Mutating a minibinder against pyridoxamine 5'-phosphate oxidase

The target is pyridoxamine 5'-phosphate oxidase from Alphaproteobacteria.

Target sequence: MDETLRREIVDILNRAKDMTLATIREDGYPQATTVSYASSGLHLYFGCADQSQKARNIAHDDRVSVAIALPYETWEQIRGVSLAGRAQRLTAPAEIDQAVRLMLAKFPQLAQYATQGLEGVALYRIVPEVFSVLDYRKGFGHTEFAEARDGTEPDRVEEADLESFPASDPPSWTGTSLR

Starting binder sequence: GDDDEEVEANMRFLMNMFGNDDDDIDAMEKFLRKFLERVKKSGDKNPVAVRALEAVLERLERRKKQ

A model of the two together, with the target as the first chain:
Amino acid sequence: MDETLRREIVDILNRAKDMTLATIREDGYPQATTVSYASSGLHLYFGCADQSQKARNIAHDDRVSVAIALPYETWEQIRGVSLAGRAQRLTAPAEIDQAVRLMLAKFPQLAQYATQGLEGVALYRIVPEVFSVLDYRKGFGHTEFAEARDGTEPDRVEEADLESFPASDPPSWTGTSLR
Amino acid sequence: GDDDEEVEANMRFLMNMFGNDDDDIDAMEKFLRKFLERVKKSGDKNPVAVRALEAVLERLERRKKQ
Repeated sequence: MDETLRREIVDILNRAKDMTLATIREDGYPQATTVSYASSGLHLYFGCADQSQKARNIAHDDRVSVAIALPYETWEQIRGVSLAGRAQRLTAPAEIDQAVRLMLAKFPQLAQYATQGLEGVALYRIVPEVFSVLDYRKGFGHTEFAEARDGTEPDRVEEADLESFPASDPPSWTGTSLR
Repeated sequence: GDDDEEVEANMRFLMNMFGNDDDDIDAMEKFLRKFLERVKKSGDKNPVAVRALEAVLERLERRKKQ
């Protein structure tokens, strides 16, 4: 992923407070809900009741999609990101502590609830695999696509190039499928 | 006032965390009532948190009656 594009994604993730989270029901029907989230780099973190439908969906199928749109007054200001990835339920204490710290930093109002512990709460990390970034400041409909990597890879990463030569690499579902 | 705006912000956050899932309203209500009781017992008076949880529970009850 190009470093400039990575910084743009991180900026959008830091500015928004809520995401539209899509999960897969056991019967294959999608569920979309508005969920508050925190982020660290390209990873997203959220919590929900452990008996919620989204918690059951993720236990069934960990594939998720996220859409985040920044508020705008004119279409020339449109910025947003969509992503596909996997939601991991956090069970290790160190990972839970990190997620709680990130959530508390972004939503200080959680402090009044956090002293009650996490009974009945499931915490998740979303690990993105692909991004689509909208930035109409660069032109109407301007969209950039990236596979999620640690941010040191060139923008031309050639995941597509590698896929066209040897047939063993997993396919990308990125913008070549979105158009 | 300002407290009302803070309560609304907390209610919206709680709805995004716990109450915005329509598949098991009874289980969500039971969980949130237990959570509300723990907040009340904490010895730290937190009227914004209590009011926000009560508002979420009231909204869930209205959804059950529809």

All structures and binding changes described here are computed predictions, with none measured in the laboratory.

Round 1 introduces p.Asn10Tyr into the binder's first helix, and predicted binding stays level. Asn10 hydrogen bonds to the target's Gln112 and Tyr113, whereas tyrosine rests against both and against Gln109. The added surface contact may offset the lost hydrogen bonds. The starting design is retained.

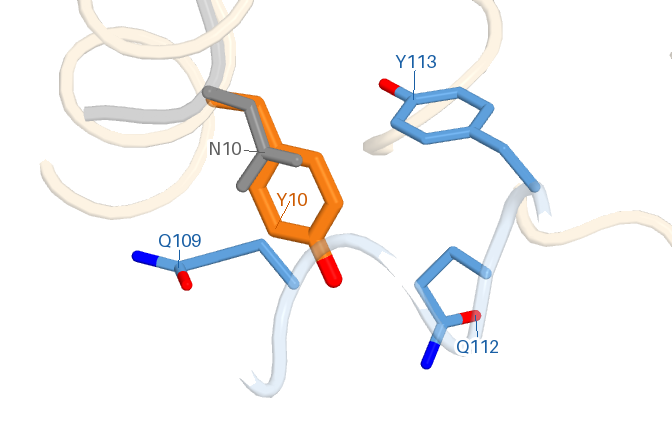
The site of p.Asn10Tyr, with the old side chain in gray, the new one in orange, and target residues Gln109, Gln112 and Tyr113 in blue. Dashes in these pictures mark polar contacts in a single prediction; the discussion ignores those that don't recur across predictions.

In round 2, the p.Leu14His change is predicted to hurt binding. Leu14, also in the first helix, lies against the ring of the target's Tyr113. With histidine there, the binder cannot be placed reliably, so the new contacts are unknown. Either the polarity or the shape of histidine could be responsible, and the mutation is discarded.

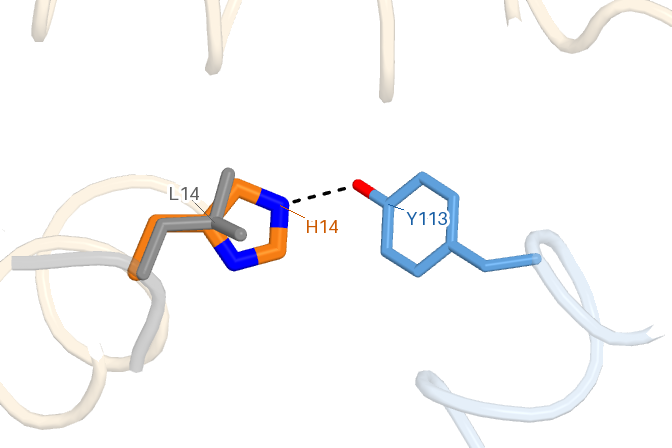
The p.Leu14His mutation beside target Tyr113.

In round 3, the modelled interaction of the p.Leu14Tyr variant loses strength against the best design so far. Again, no trustworthy arrangement of the complex emerges. Histidine and tyrosine both carry rigid rings with polar groups, which may fit poorly where leucine meets the target's Tyr113. Leu14 stays.

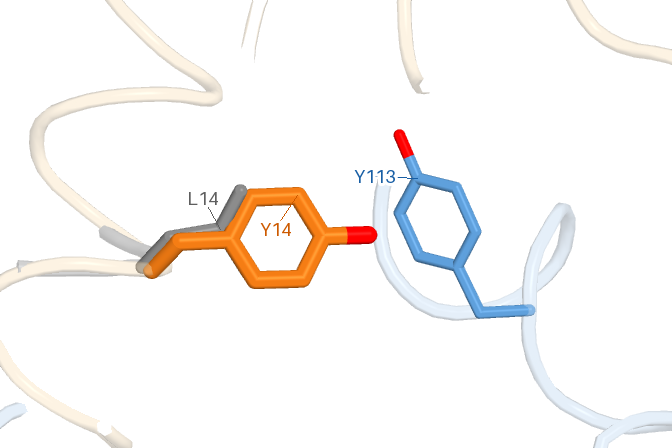
The p.Leu14Tyr mutation beside target Tyr113.

Round 4 tests p.Phe18Met, whose predicted bond with the target is about as strong as in the best design so far. Phe18, in the first helix, touches the target's Val121, while methionine leans toward target Ala49. One hydrophobic contact seems to substitute for another, and the mutation is not kept.

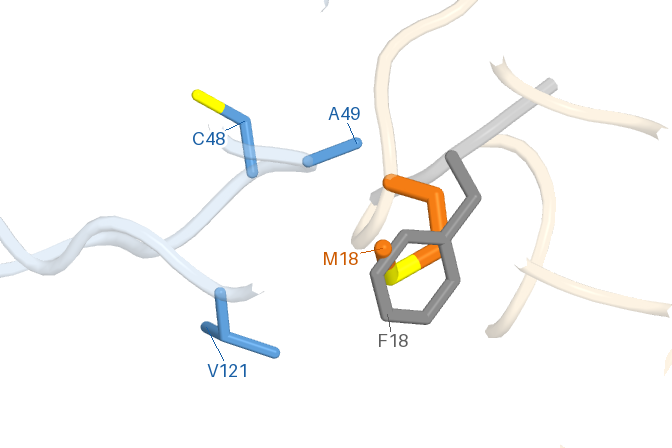
The p.Phe18Met mutation with target Cys48, Ala49 and Val121.

Given p.Phe13Tyr in round 5, computed binding holds steady. Phe13 extends from the first helix to the target's hydrophobic Phe107 and Leu110. Tyrosine keeps the Phe107 contact but exchanges Leu110 for the polar Gln109. The added hydroxyl appears to be accommodated without benefit, so Phe13 remains.

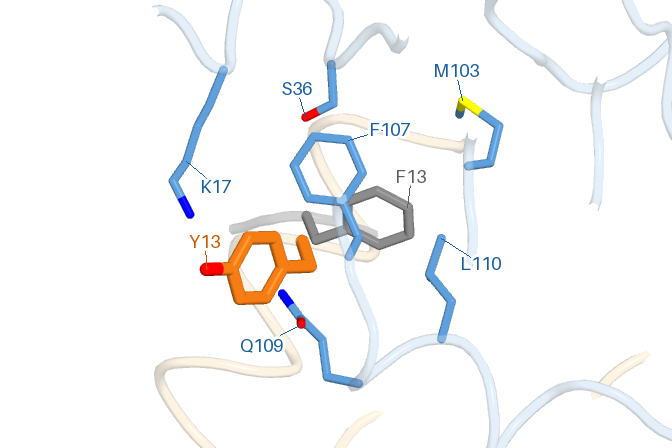
The p.Phe13Tyr mutation among target residues including Met103, Phe107, Gln109 and Leu110.

In round 6, the p.Leu14Met change is predicted to be neutral for binding. Methionine preserves leucine's contact with the target's Tyr113, although binder Asn10 loses its hydrogen bond to target Gln112. Together with rounds 2 and 3, this suggests that position 14 prefers a nonpolar, aliphatic side chain. The starting design still stands.

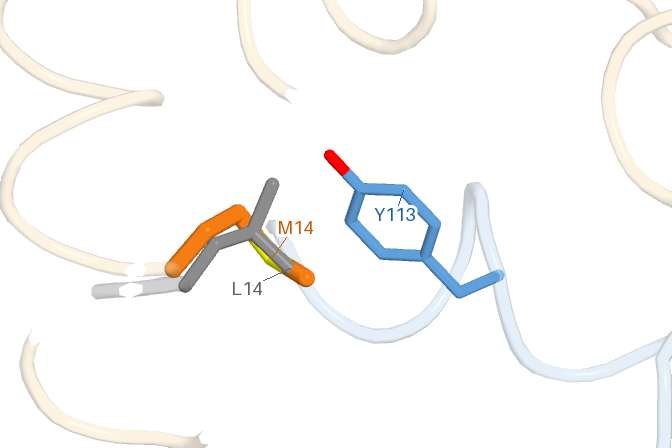
The p.Leu14Met mutation beside target Tyr113.

In round 7, the modelled interaction of the p.Asp23Val variant keeps the strength of the best design so far. Asp23, in the loop after the first helix, forms a salt bridge with the target's Arg25 and touches Gln53. Valine gives these up for contact with target Gln51 and Ser52, while the backbone of binder Met17 gains a hydrogen bond to that of target Ala49. The salt bridge thus looks replaceable, but the mutation is not adopted.

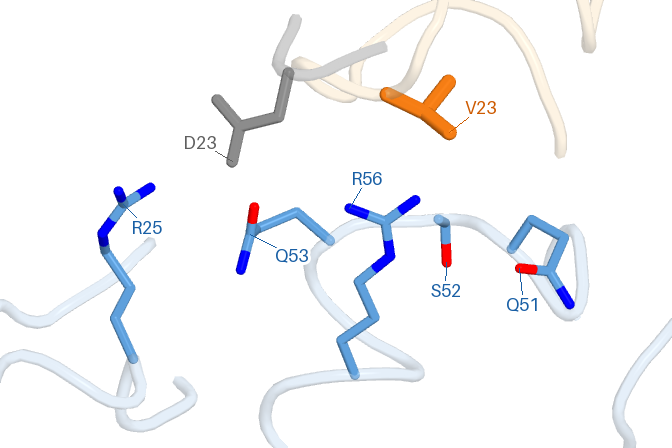
The p.Asp23Val mutation with target Arg25, Gln51, Ser52, Gln53 and Arg56.

With p.Val39Asn in round 8, the bond with the target is expected to be about as strong as before. Val39, in the second helix, sits against the target's Gln116, whereas asparagine only grazes Gln112 and Gln116. The valine contact probably contributes little, and the design is left unchanged.

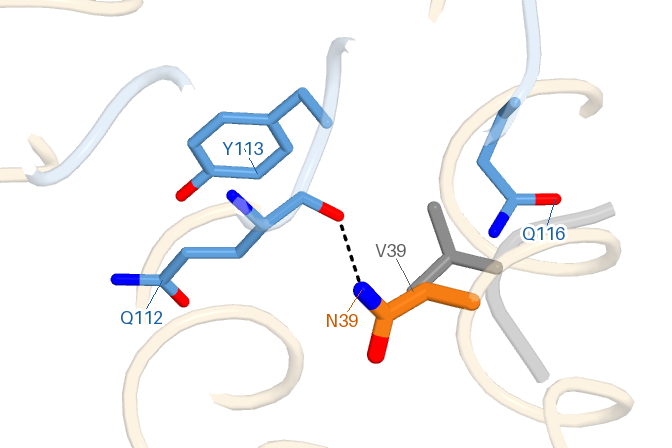
The p.Val39Asn mutation near target Gln112, Tyr113 and Gln116.

Given p.Phe31Gly in round 9, predicted binding stays level. Phe31, in the second helix, covers the target's Ala49, Gly120 and Val121, and glycine, having no side chain, makes no lasting contact. Elsewhere, binder Asn20 gains a contact with target Thr33 and a hydrogen bond to Lys54. These may compensate, though the contacts do not fully explain why losing so large a group costs so little. Phe31 is retained.

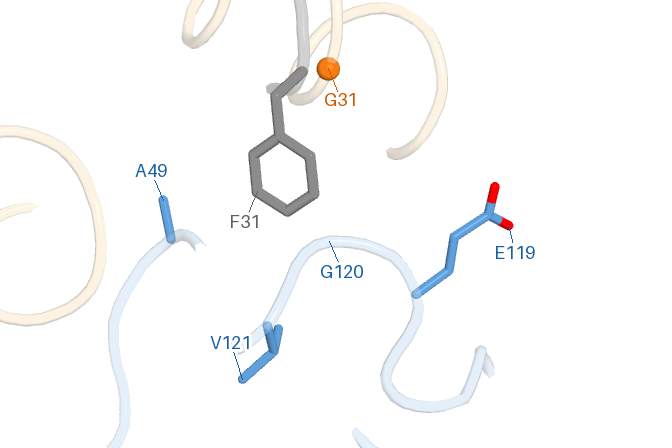
The p.Phe31Gly mutation with target Ala49, Glu119, Gly120 and Val121.

In round 10, the p.Asn46Gln change is computed to be neutral for binding. Asn46, in the loop before the third helix, hydrogen bonds to the target's Gln112. The longer glutamine simply touches that residue, while the backbone of binder Ala49 forms a hydrogen bond to it. Gln112 apparently accepts either partner, and the mutation is set aside.

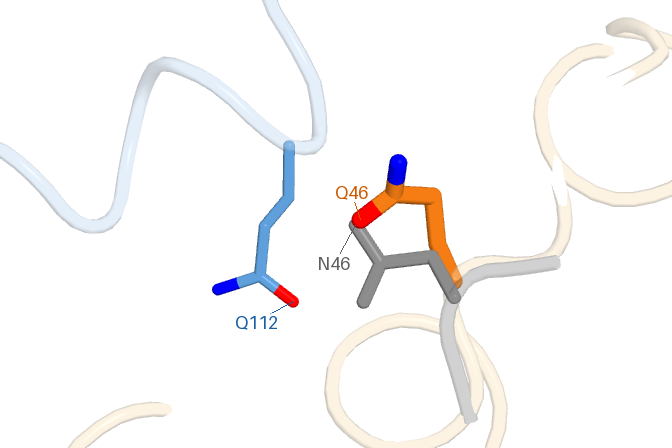
The p.Asn46Gln mutation beside target Gln112.

In round 11, the modelled interaction of the p.Met17Gln variant gains strength over the best design so far. Met17, in the first helix, only brushes the target's Gly47, Cys48 and Leu110. Glutamine rests against target Ser36 and hydrogen bonds to the backbone of Ser36 and Gly47, both in strands. An amide can both donate and accept hydrogen bonds, which probably suits these backbone groups better than methionine does. Binder Glu6 also takes over from Asn10 in bonding to target Gln112. The mutation is carried forward.

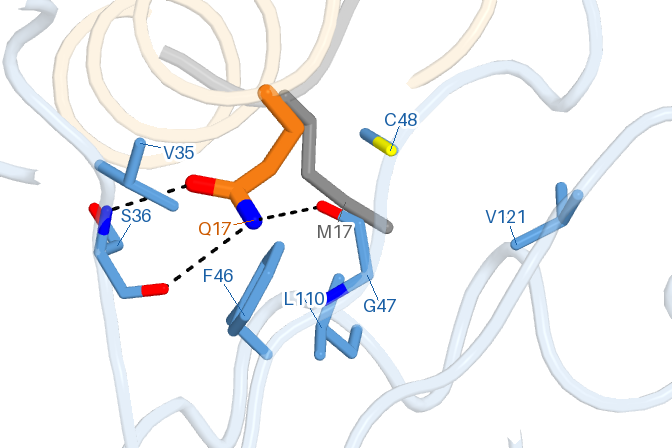
The p.Met17Gln mutation among target residues including Ser36, Gly47, Cys48 and Leu110.

Round 12 adds p.Asp24Gln, and the predicted bond with the target is far stronger than in the best design so far. Asp24, in the loop after the first helix, has no persistent contact with the target. Glutamine lies along the target's Ser52, Gln53 and Arg56 and hydrogen bonds to Gln53. Its extra length probably brings it within reach of this polar patch, and removing a charge from a run of aspartates may also help. Small contacts from binder Asn46 and Leu53 are lost at no evident cost. The design now carries p.Met17Gln + p.Asp24Gln.

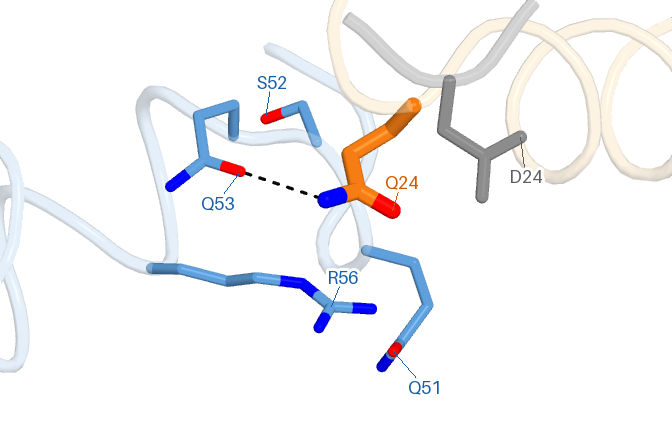
The p.Asp24Gln mutation with target Gln51, Ser52, Gln53 and Arg56.

Given p.Met11Val in round 13, predicted binding drops sharply. Met11, in the first helix, has no stable contact with the target, yet the valine variant cannot be positioned with any certainty. Interface contacts do not explain this. Valine is shorter, branched near the backbone and less favorable in helices, so it may disturb the binder's own fold. Met11 stays.

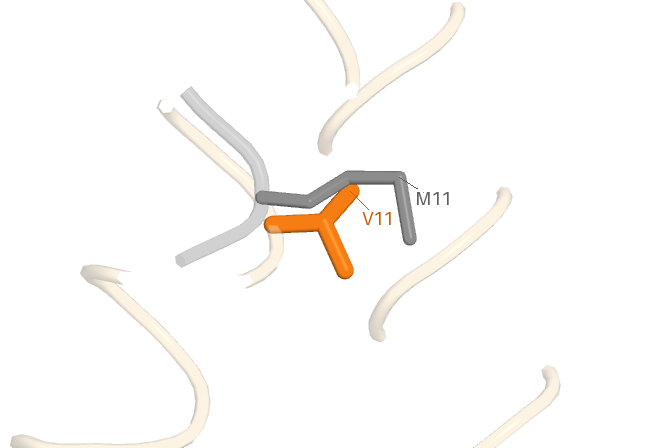
The p.Met11Val variant overlaid on the earlier design's pose, with no target residue near enough to draw.

In round 14, the p.Phe35Met change is predicted to be neutral for binding. Phe35, in the second helix, touches the target's Tyr113 and Gln116, and methionine keeps only Tyr113. Binder Leu53 regains contact with that tyrosine, while binder Phe18 and Val39 lose their contacts with target Val121 and Gln116, respectively. A flexible hydrophobic side chain seems sufficient here, but the mutation is not kept.

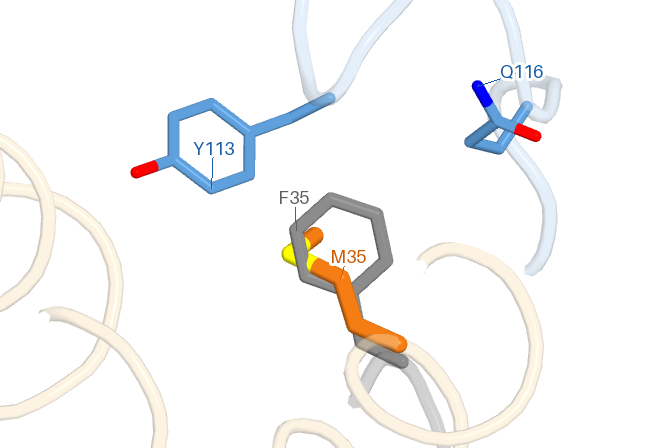
The p.Phe35Met mutation with target Tyr113 and Gln116.

In round 15, the modelled interaction of the p.Gln17Phe variant loses strength against the best design so far. Phenylalanine meets the target's Gly47, Met103 and Leu110, but cannot make glutamine's hydrogen bonds to the Ser36 and Gly47 backbone. Binder Asp21 also loses its hydrogen bond to target Gln31 and its salt bridge with Lys54. As with the original methionine, hydrophobic bulk seems a poor substitute for an amide. Gln17 is retained.

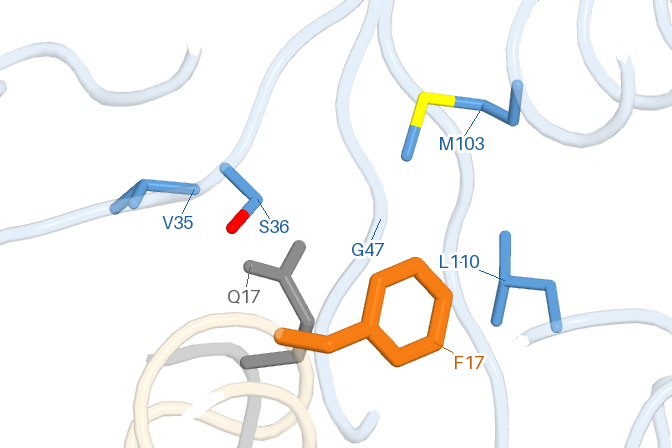
The p.Gln17Phe mutation with target Val35, Ser36, Gly47, Met103 and Leu110.

With p.Arg38Trp in round 16, the bond with the target is expected to be weaker than in the best design so far. Arg38, in the second helix, forms a salt bridge with the target's Glu119. Tryptophan lies against Glu119 and Gln116, and binder Val39 loses touch with the latter. An uncharged ring probably cannot repay the loss of the charge pair, and the mutation is discarded.

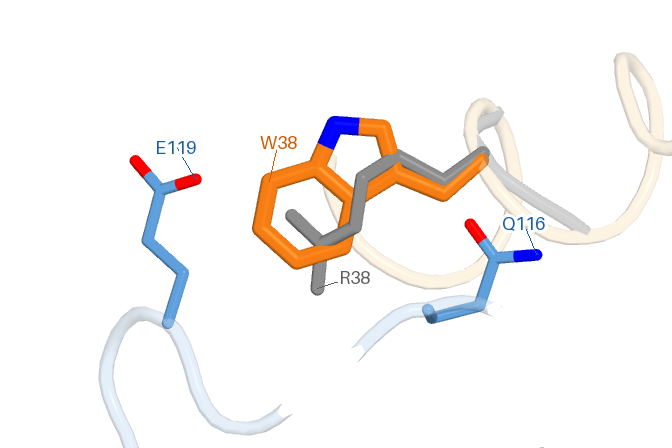
The p.Arg38Trp mutation with target Gln116 and Glu119.

Given p.Gln17Asn in round 17, predicted binding rises. Asparagine keeps glutamine's contact with the target's Ser36 and its hydrogen bonds to the Ser36 and Gly47 backbone. The backbone of binder Ala9 also gains a hydrogen bond to target Gln109. The shorter amide may let the first helix settle more snugly, or give up less flexibility on binding. Asn17 is carried forward alongside Gln24.

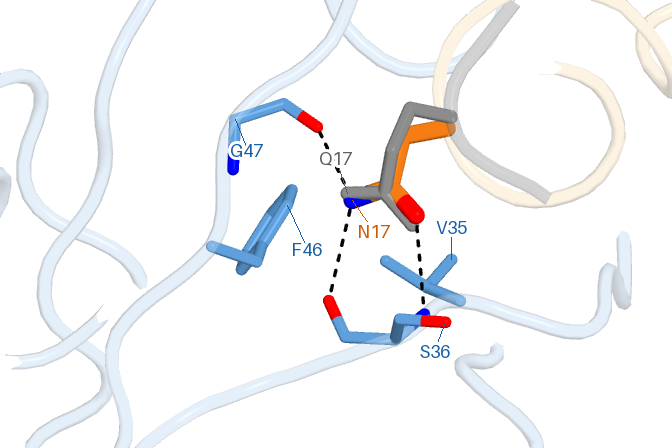
The p.Gln17Asn mutation with target Val35, Ser36, Phe46 and Gly47.

In round 18, the p.Phe35Pro change is predicted to hurt binding. Proline keeps phenylalanine's contact with the target's Gln116 but loses Tyr113. Binder Lys34 gains a salt bridge with target Glu119 and binder Arg38 reaches Gln116, while binder Ala9 loses its new hydrogen bond. Proline lacks a backbone amide hydrogen and may distort the second helix, besides giving up the Tyr113 contact that methionine preserves. Phe35 stays.

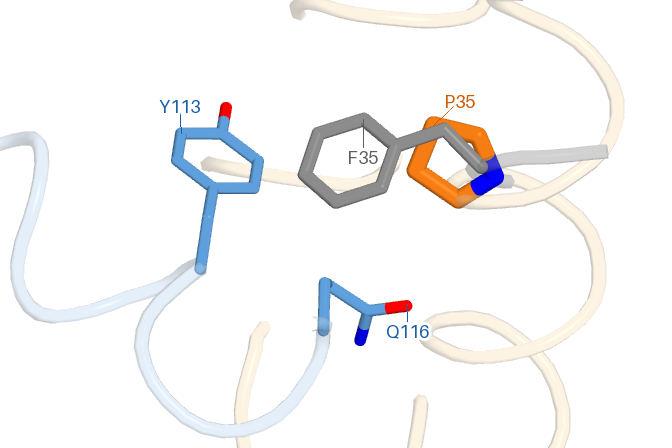
The p.Phe35Pro mutation with target Tyr113 and Gln116.

The best design overall differs from the start by p.Met17Asn + p.Asp24Gln. Its interface is modelled with confidence, and its predicted binding is far stronger than that of the starting design.

Final binder sequence: GDDDEEVEANMRFLMNNFGNDDDQIDAMEKFLRKFLERVKKSGDKNPVAVRALEAVLERLERRKKQ

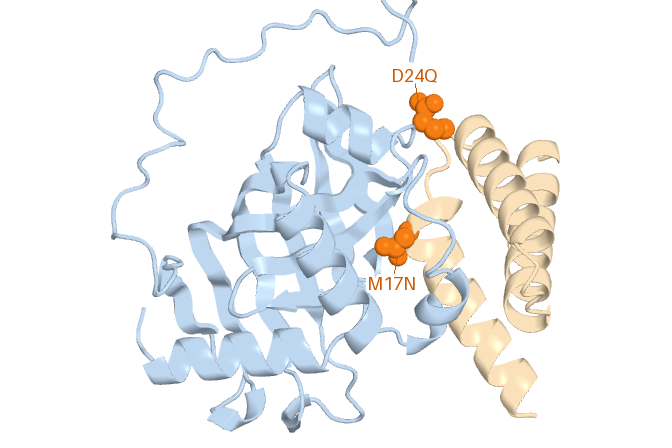
The whole final complex, with the target in pale blue, the binder in pale orange and the side chains that differ from the start as orange spheres.

Against this target, the predictions favor well-placed neutral amides at two binder positions. Position 17 does best with asparagine, followed by glutamine, each hydrogen bonding to the backbone of target Ser36 and Gly47. Position 24 gains greatly from a glutamine that reaches target Ser52, Gln53 and Arg56. Charge pairing also appears useful between binder Arg38 and target Glu119. Binder Asp21 pairs with target Lys54 as well, although its contribution is not tested directly.

The predictions also favor nonpolar side chains facing the target's Tyr113: leucine or methionine at binder position 14, and phenylalanine or methionine at 35. Position 13 accepts either phenylalanine or tyrosine against target Phe107. Binder positions 10, 18, 23, 31, 39 and 46 each tolerate the one substitution tried, without predicted gain.

The binder changes to avoid, according to the predictions, are histidine or tyrosine at 14, hydrophobic residues in place of the amide at 17, proline at 35 and tryptophan at 38. Met11 is best left in place, since its replacement by valine is strongly disfavored even though it makes no lasting contact with the target.